A tryptophan just short of the C-terminus marked the binding site on the target, a DUF3024 domain-containing protein from Aliivibrio. Around it lay a proline-rich loop, hydrophobic side chains and several acidic residues. The binder was a nanobody, numbered here sequentially along its chain rather than by an antibody scheme. All structures and all effects on binding came from computation, not experiment.

Target sequence: MAFSEFELKRYGKVIEDFLVVHRPPIELRVQVDISYRIDGQSIEIFELRPVWNDPTKITECSIAKATYVKSKNEWKIYWMKSDFKWHSYEPVQSVKELSSFTETVAADEYSCFWG

Starting nanobody: EVQLVESGGGLVQAGGSLRLSCAASGSIGFIWLSRWYRQAPGKQRELVASIIWSGKTNYVDSVKGRFTISRDNAENTLYLQMNSLKPEDTAVYYCWDRILREDWSDYWGQGTQVTVSS

Here is the predicted structure of the unmutated complex.
Amino acid sequence: MAFSEFELKRYGKVIEDFLVVHRPPIELRVQVDISYRIDGQSIEIFELRPVWNDPTKITECSIAKATYVKSKNEWKIYWMKSDFKWHSYEPVQSVKELSSFTETVAADEYSCFWG
Amino acid sequence: EVQLVESGGGLVQAGGSLRLSCAASGSIGFIWLSRWYRQAPGKQRELVASIIWSGKTNYVDSVKGRFTISRDNAENTLYLQMNSLKPEDTAVYYCWDRILREDWSDYWGQGTQVTVSS
Repeated sequence: MAFSEFELKRYGKVIEDFLVVHRPPIELRVQVDISYRIDGQSIEIFELRPVWNDPTKITECSIAKATYVKSKNEWKIYWMKSDFKWHSYEPVQSVKELSSFTETVAADEYSCFWG
Repeated sequence: EVQLVESGGGLVQAGGSLRLSCAASGSIGFIWLSRWYRQAPGKQRELVASIIWSGKTNYVDSVKGRFTISRDNAENTLYLQMNSLKPEDTAVYYCWDRILREDWSDYWGQGTQVTVSS
């Protein structure tokens, strides 16, 4: 199931507002940047980094994911552990609003998302 | 190389105030994220406050309204203004910076003791 065009615009705006605060200055983005993608009912935030000694190649480093659960009208929050798997974010497992997800990632009270 | 040095700790009575400083020196690149952590005896180190280069701050609930994090970009100095101090604020306070030079690197200070007497 995919989000509607209206939902894509609404949710995209929430994430873009988060990115305005967290992305490095434009002149440094060739070294590291932060972006997002919408995949099905999930929104993922990740870092972009050039491959070591090959700046023409870019890797994605997963940070956080929010998955919409329609039956409960809520967003489940996940983080990427060192095992390279998504794990439920135990301190705040779900939120009602997508903006609460971005606030949770920004606060990073347990140093899980940014390290 | 980058070095972080904390100062401003000490002994203070409950209800008092202290201002911690963390001076960054050396070949400083771009400081993206700064944090204060604290560690009480026998406990795990915990986040206290953070500030991102764009100026957005975050605080843990236990210090909201009492502590203020700030940074002087001209002096590369991070601050923590601590007001209405309580005995449970007693800990070693550490500054932490995530800095971009060639890649992201994390730097820790050595810590400064804060003791709040009842």

In the starting model, the nanobody's CDR1 reached both the target's proline-rich loop and its C-terminus, including that tryptophan, Trp114. CDR2 lay along target residues 21 to 25, CDR3 met Leu28, Gln31, Val32 and Arg49, and the framework touched Glu109 and Ser111. Each mutant was built on the best design so far, called the reference, and compared with it.

The first mutant, F30D with K56E and R98H, was predicted to weaken binding severely. In the reference, the nanobody's Phe30 had rested on the target's Pro25 and Leu28, Lys56 had lain against Val21, and Arg98 had hydrogen-bonded to the backbone of Trp114. The mutant could not be placed reliably. A carboxylate is a poor partner for proline and leucine, but any of the three changes could have been responsible.

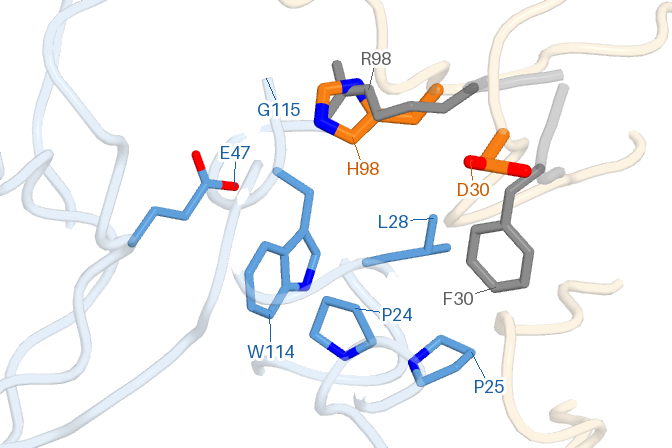
F30D and R98H near the target's Pro25, Leu28 and Trp114, with old side chains in gray, new ones in orange and target residues in blue. Each close-up shows one of several predicted models, with close polar atoms joined by dashes; the text counts only contacts that most of the models share.

I52M, N58L and L100Y together came out far behind in the prediction. In CDR2, Ile52 had packed against the target's His22 and Asn58 against Ala107, while Leu100 in CDR3 had sat among the target's Leu28, Gln31 and Val32. A tyrosine may have been too large for that space, though with no dependable pose this remained a guess.

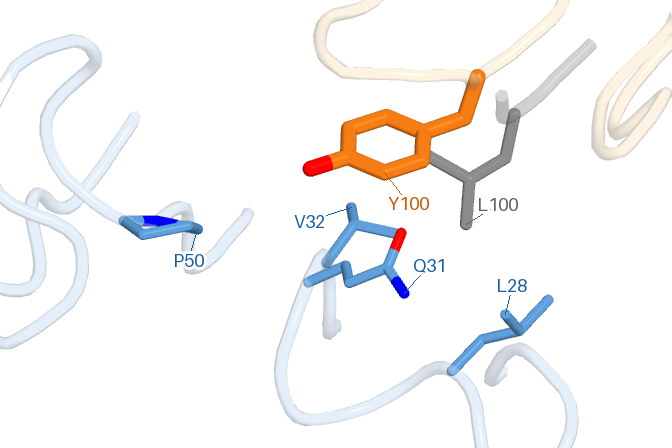
L100Y beside the target's Leu28, Gln31 and Val32.

The single change R35P was predicted to be highly deleterious. Arg35 of CDR1 had formed a salt bridge with the target's Asp108 and a hydrogen bond to the backbone of its terminal Gly115. Proline can supply neither, and it may also have distorted the nanobody's own backbone. No convincing complex emerged.

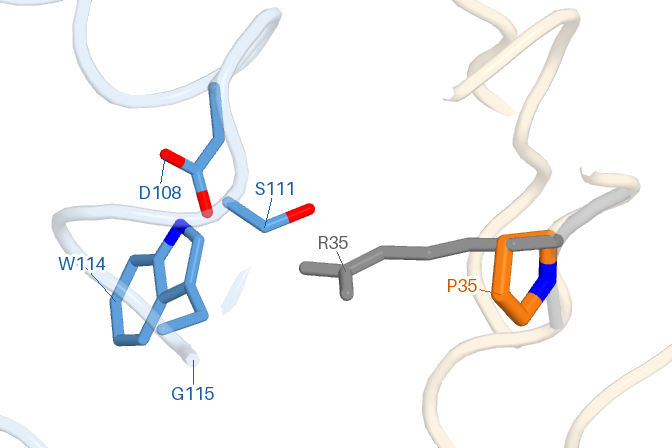
R35P laid onto the reference pose, with the target's Asp108, Ser111 and Gly115.

L100I was predicted to strengthen binding greatly. Isoleucine kept the leucine's packing on the target's Leu28 and Val32 but gave up Gln31. Its neighbours in CDR3 gained contacts: Arg98 formed a salt bridge with the target's Glu47 and packed on Trp114, and the backbone of Arg101 hydrogen-bonded to Gln31. Isoleucine is the same size as leucine but branches closer to the backbone, so it may have settled the loop into a better-fitting shape. This mutant became the reference.

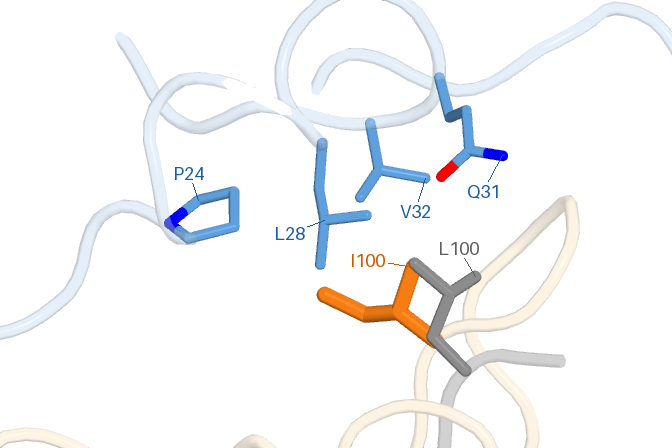
L100I among the target's Pro24, Leu28, Gln31 and Val32.

R101I with D103L, both in CDR3, was predicted to be very harmful. The nanobody's Arg101 had bonded through its backbone to the target's Gln31, and Asp103 had packed against and formed a salt bridge with the target's Arg49. Two hydrophobic side chains may have suited this polar edge badly, but the mutant's placement was too uncertain to tell.

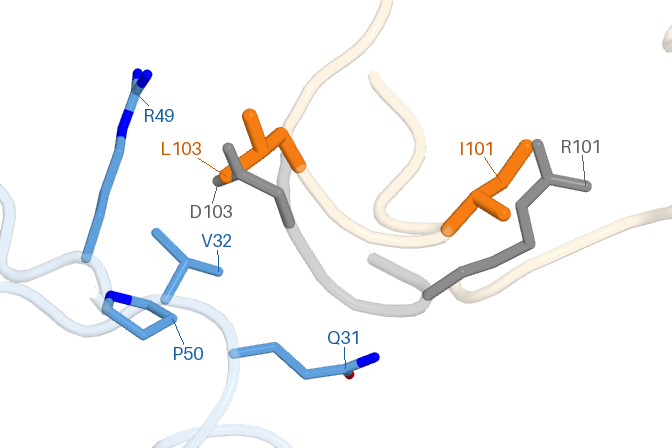
R101I and D103L near the target's Gln31, Val32 and Arg49.

Combining R35Y with S54P was predicted to weaken binding sharply, and no trustworthy pose was found. Tyrosine lacked the positive charge with which Arg35 had engaged the target's Asp108. In CDR2, Ser54 had hydrogen-bonded to the backbone of the target's Val21, and proline has no donor to offer. Either loss might have sufficed.

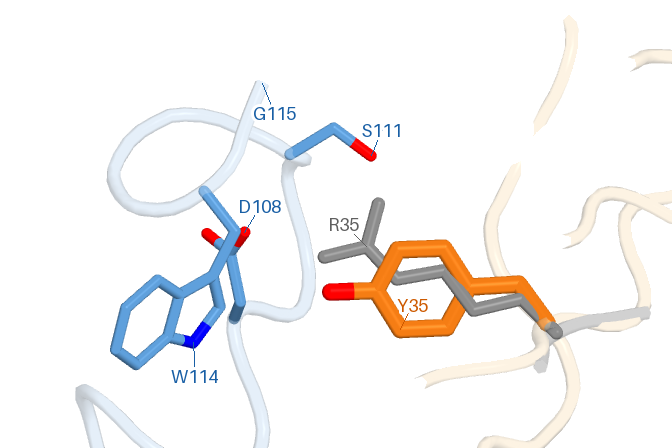
R35Y laid onto the reference pose, with the target's Asp108, Ser111 and Gly115.

F30W, W32F and L33K, all in CDR1, came out well behind in the prediction. The nanobody's Phe30 had covered the target's Pro25 and Leu28, and Leu33 had only grazed Trp114. Between them, Trp32 had hydrogen-bonded to the backbone of the target's His22 while packing on His22, Pro24, Ile34 and Trp114. The mutant altered both rings and added a charge beside them, and without a credible complex these effects could not be separated.

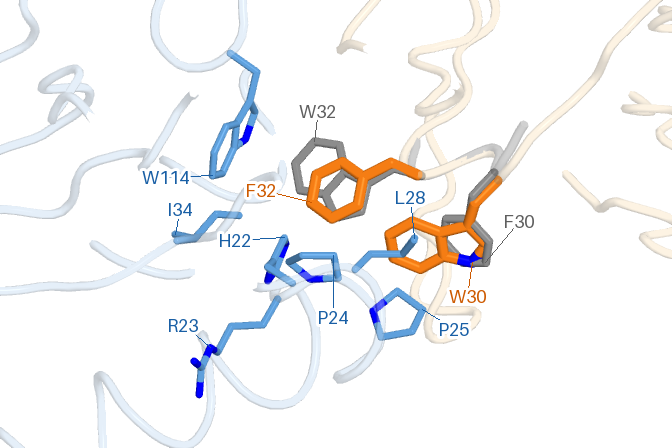
F30W and W32F laid onto the reference pose, with the target's His22, Pro25, Leu28 and Trp114.

On its own, W32Y was predicted to be strongly deleterious. Tyrosine kept both the hydrogen bond and the packing with the target's His22, but no longer touched Pro24, Ile34 or Trp114. The backbone bond from the nanobody's Arg101 to the target's Gln31 also disappeared. A hydrogen bond was evidently not enough here, and the broader indole ring was probably needed to fill the space.

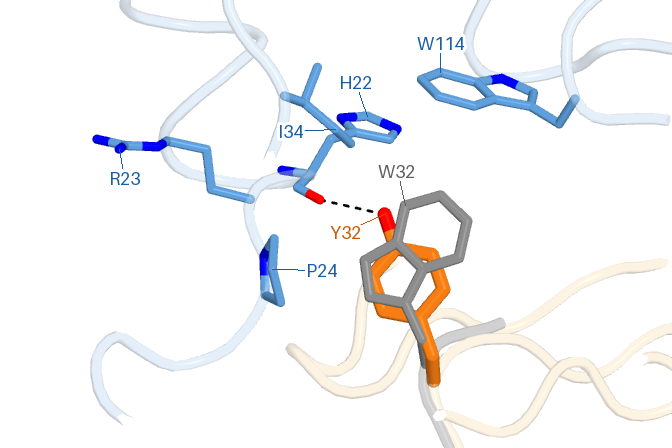
W32Y with the target's His22, Pro24, Ile34 and Trp114.

The mutant carrying R35Q, I52V and S54N fell far behind in the prediction and had no reliable placement. Glutamine could still donate hydrogen bonds but could not replace the salt bridge from Arg35 to the target's Asp108. The CDR2 changes altered the residues that had met the target's His22 and Val21. Loss of the arginine was a plausible cause, though not an isolated one.

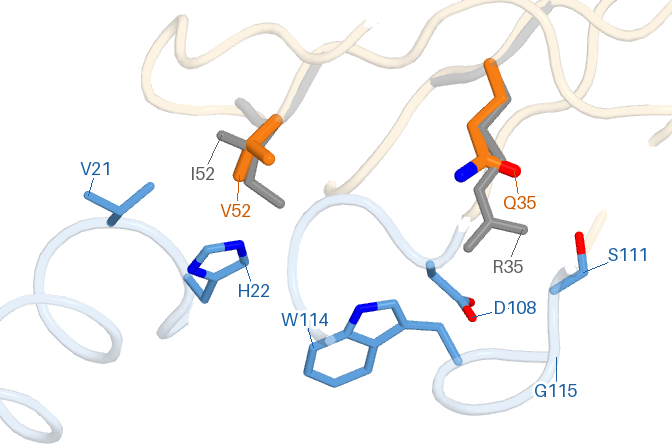
R35Q and I52V laid onto the reference pose, with the target's Val21, His22 and Asp108.

I52V, D103G and W104L were together predicted to be neutral. The nanobody's Val52 still packed on the target's His22. Gly103 gave up the salt bridge to the target's Arg49, but its backbone and that of Glu102 now bonded to Gln31, which Ile100 also touched. Leu104 kept only Val32 of the target residues the tryptophan had covered, losing Ile34 and Arg49. Elsewhere, the nanobody's Trp32 traded packing on His22 and Trp114 for the target's Val32, and Arg98 let go of Glu47. Gains and losses apparently balanced, and the reference was kept.

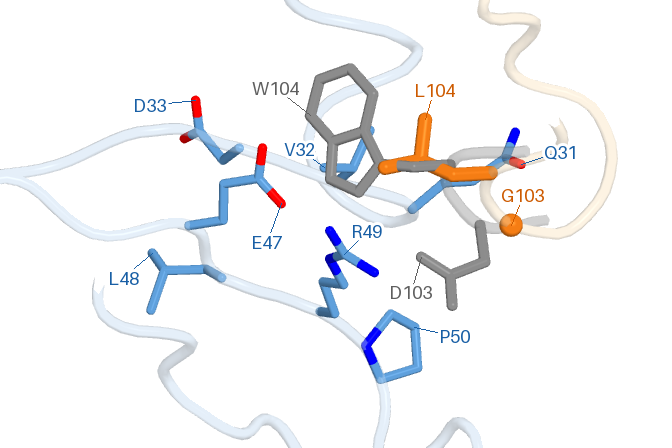
D103G and W104L near the target's Gln31, Val32 and Arg49.

F30L with N58G was predicted to be very harmful. Leucine offered a smaller surface than Phe30 had presented to the target's Pro25 and Leu28, and glycine removed the side chain that had touched the target's Ala107. Both changes probably thinned the packing, but no pose was firm enough to show which mattered.

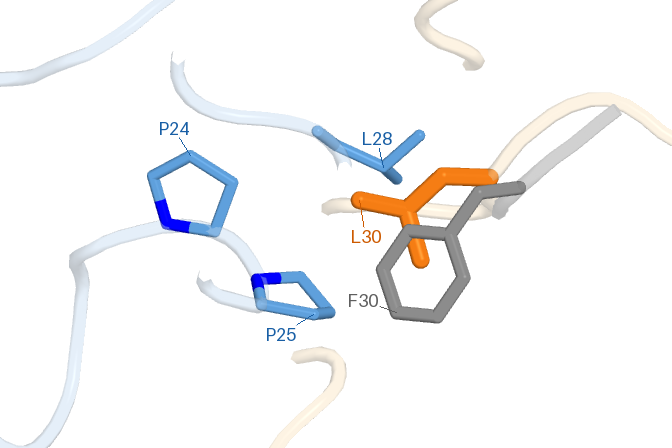
F30L beside the target's Pro24, Pro25 and Leu28.

D103W alone was predicted to weaken binding substantially. The tryptophan still packed on the target's Arg49, without the aspartate's salt bridge. The nanobody also lost the bridges from Arg35 to the target's Asp108 and from Arg98 to Glu47, along with the packing of Ile100 on Leu28. New contacts from Arg35 to the backbone of the target's Ala107 and from Ile52 to Val21 did not compensate. Since glycine had been tolerated at position 103 alongside other changes, bulk that shifted the interface was a likelier explanation than the missing charge.

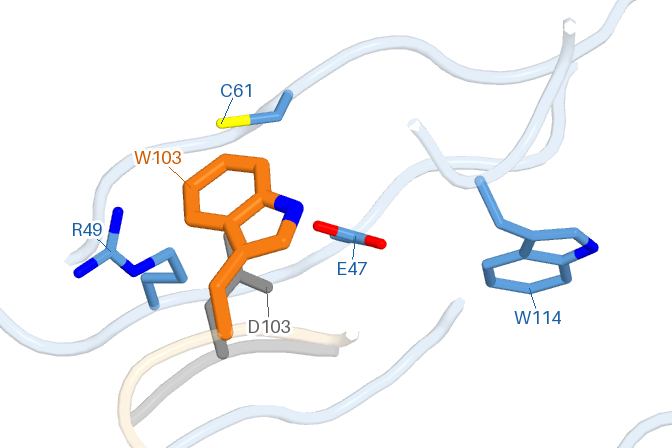
D103W near the target's Glu47, Arg49 and Trp114, with the reference nanobody laid onto the mutant's pose.

W32F, this time by itself, came out far behind in the prediction. Phenylalanine lacked both the indole's donor for the backbone of the target's His22 and some of the breadth that had reached Pro24, Ile34 and Trp114. The complex could not be modelled with confidence. This change alone could therefore account for the earlier result with three CDR1 changes.

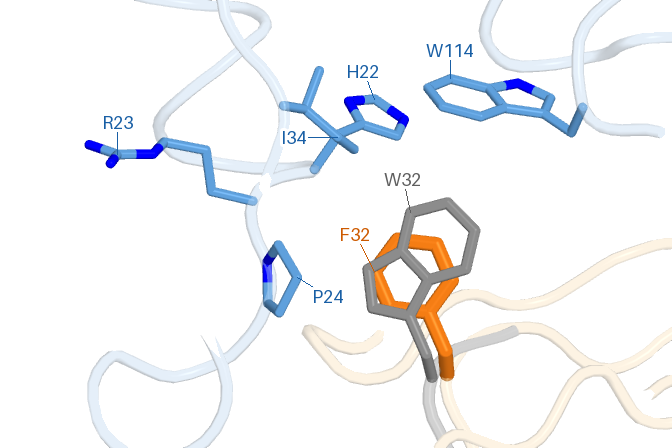
W32F with the target's His22, Pro24, Ile34 and Trp114.

W32T, R35S and R101Y were predicted to be severely deleterious in combination, again leaving no dependable pose. Threonine and serine were probably too short to reach the target residues that Trp32 and Arg35 had held, including His22, Trp114 and Asp108. Little could be learned about position 101, which had bonded to the target's Gln31 through its backbone.

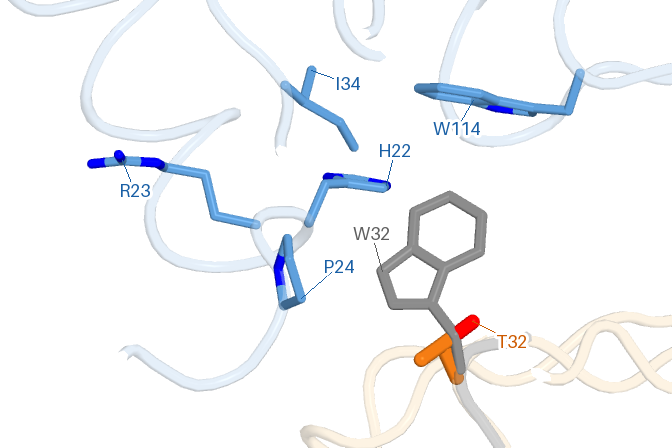
W32T laid onto the reference pose, with the target's His22, Pro24, Ile34 and Trp114.

L33M with W104I was predicted to be harmless, though no real improvement. The nanobody's Met33 packed on the target's Trp114, which leucine had merely brushed, and Ile104 kept the target's Val32 and Arg49 while losing Ile34. Once more, the nanobody's Trp32 exchanged packing on His22 and Trp114 for the target's Val32, and Arg98 lost Glu47. Ile52 gained the target's Val21, and Ile100 gained Gln31. Position 104 thus seemed more accommodating than position 32, but neither change was carried forward.

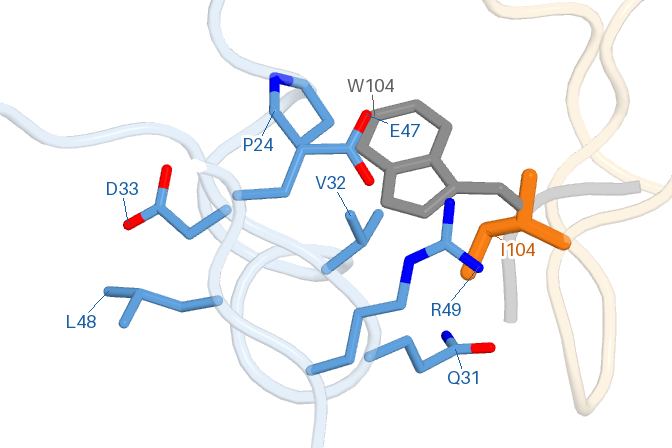
W104I beside the target's Val32, Glu47 and Arg49.

N58H, E102G and D103G were predicted to be beneficial as a set. His58 kept the asparagine's contact with the target's Ala107 and added packing and a hydrogen bond with Glu109. In CDR3, Glu102 had scarcely touched the target, and Asp103 had paired with its Arg49. Both glycines now bonded through their backbones to the target's Gln31, perhaps because a more flexible loop could draw closer. The nanobody's Ile100 also gained Gln31, and Trp104 hydrogen-bonded to the target's Glu47 while leaving Ile34. The bonds from Arg98 to Glu47 and from Arg101 to Gln31 were lost. No single change could be credited, and all three entered the reference.

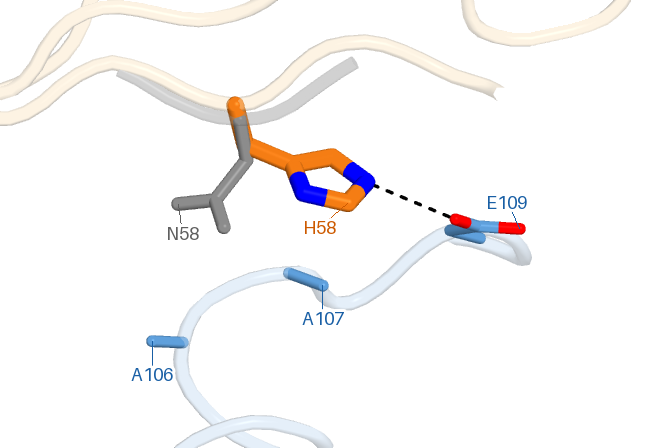
N58H beside the target's Ala106, Ala107 and Glu109.

S54T with D106I came out ahead in the prediction. Like the serine, Thr54 packed on the target's Val21 and hydrogen-bonded to its backbone. In CDR3, Asp106 had made no lasting contact, whereas isoleucine packed on the target's Gly115. Removing a negative charge near the target's C-terminus may also have helped. The nanobody's Arg98 regained its salt bridge with the target's Glu47, although it came close to the like-charged Arg49. Both changes were kept, their separate contributions unknown.

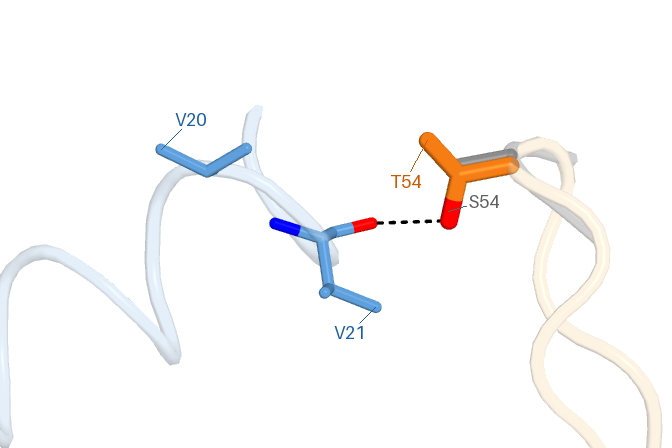
S54T beside the target's Val20 and Val21.

This mutant was the best design overall, carrying S54T, N58H, L100I, E102G, D103G and D106I. Its interface was modelled with confidence, and it was predicted to bind far better than the starting nanobody.

Final nanobody: EVQLVESGGGLVQAGGSLRLSCAASGSIGFIWLSRWYRQAPGKQRELVASIIWTGKTHYVDSVKGRFTISRDNAENTLYLQMNSLKPEDTAVYYCWDRIIRGGWSIYWGQGTQVTVSS

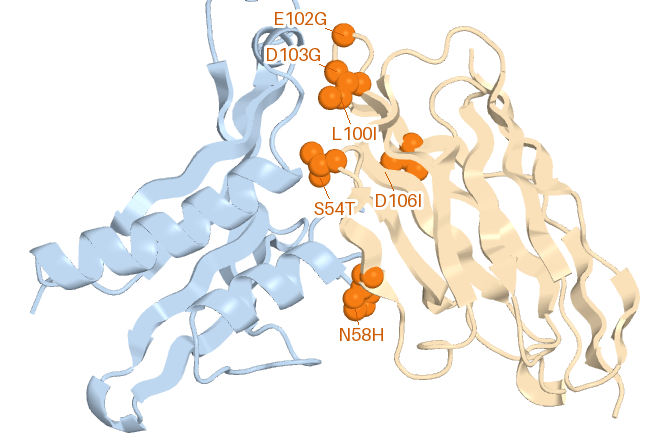
The whole final complex, with the target in pale blue, the nanobody in pale orange and the side chains that differ from the start as orange spheres.

Against this target, the predictions favored tryptophan at nanobody position 32, bonding to the backbone of the target's His22 and filling the space beside Ile34 and Trp114. They favored arginine at 35, facing the target's Asp108 and C-terminus, and isoleucine over leucine at 100, against Leu28 and Val32. With less certainty, since these were changed only in groups, they favored phenylalanine at 30 over the target's Pro25 and Leu28, a small hydroxyl side chain at 54 for Val21, histidine at 58 for Glu109, arginine at 98 near Trp114, glycines at 102 and 103 beside Gln31, and isoleucine at 106 against Gly115. Positions 52 and 104 appeared to accept smaller hydrophobic residues. The changes to avoid, by the same predictions, were smaller rings at 32, loss of the arginine at 35 and a bulky side chain at 103.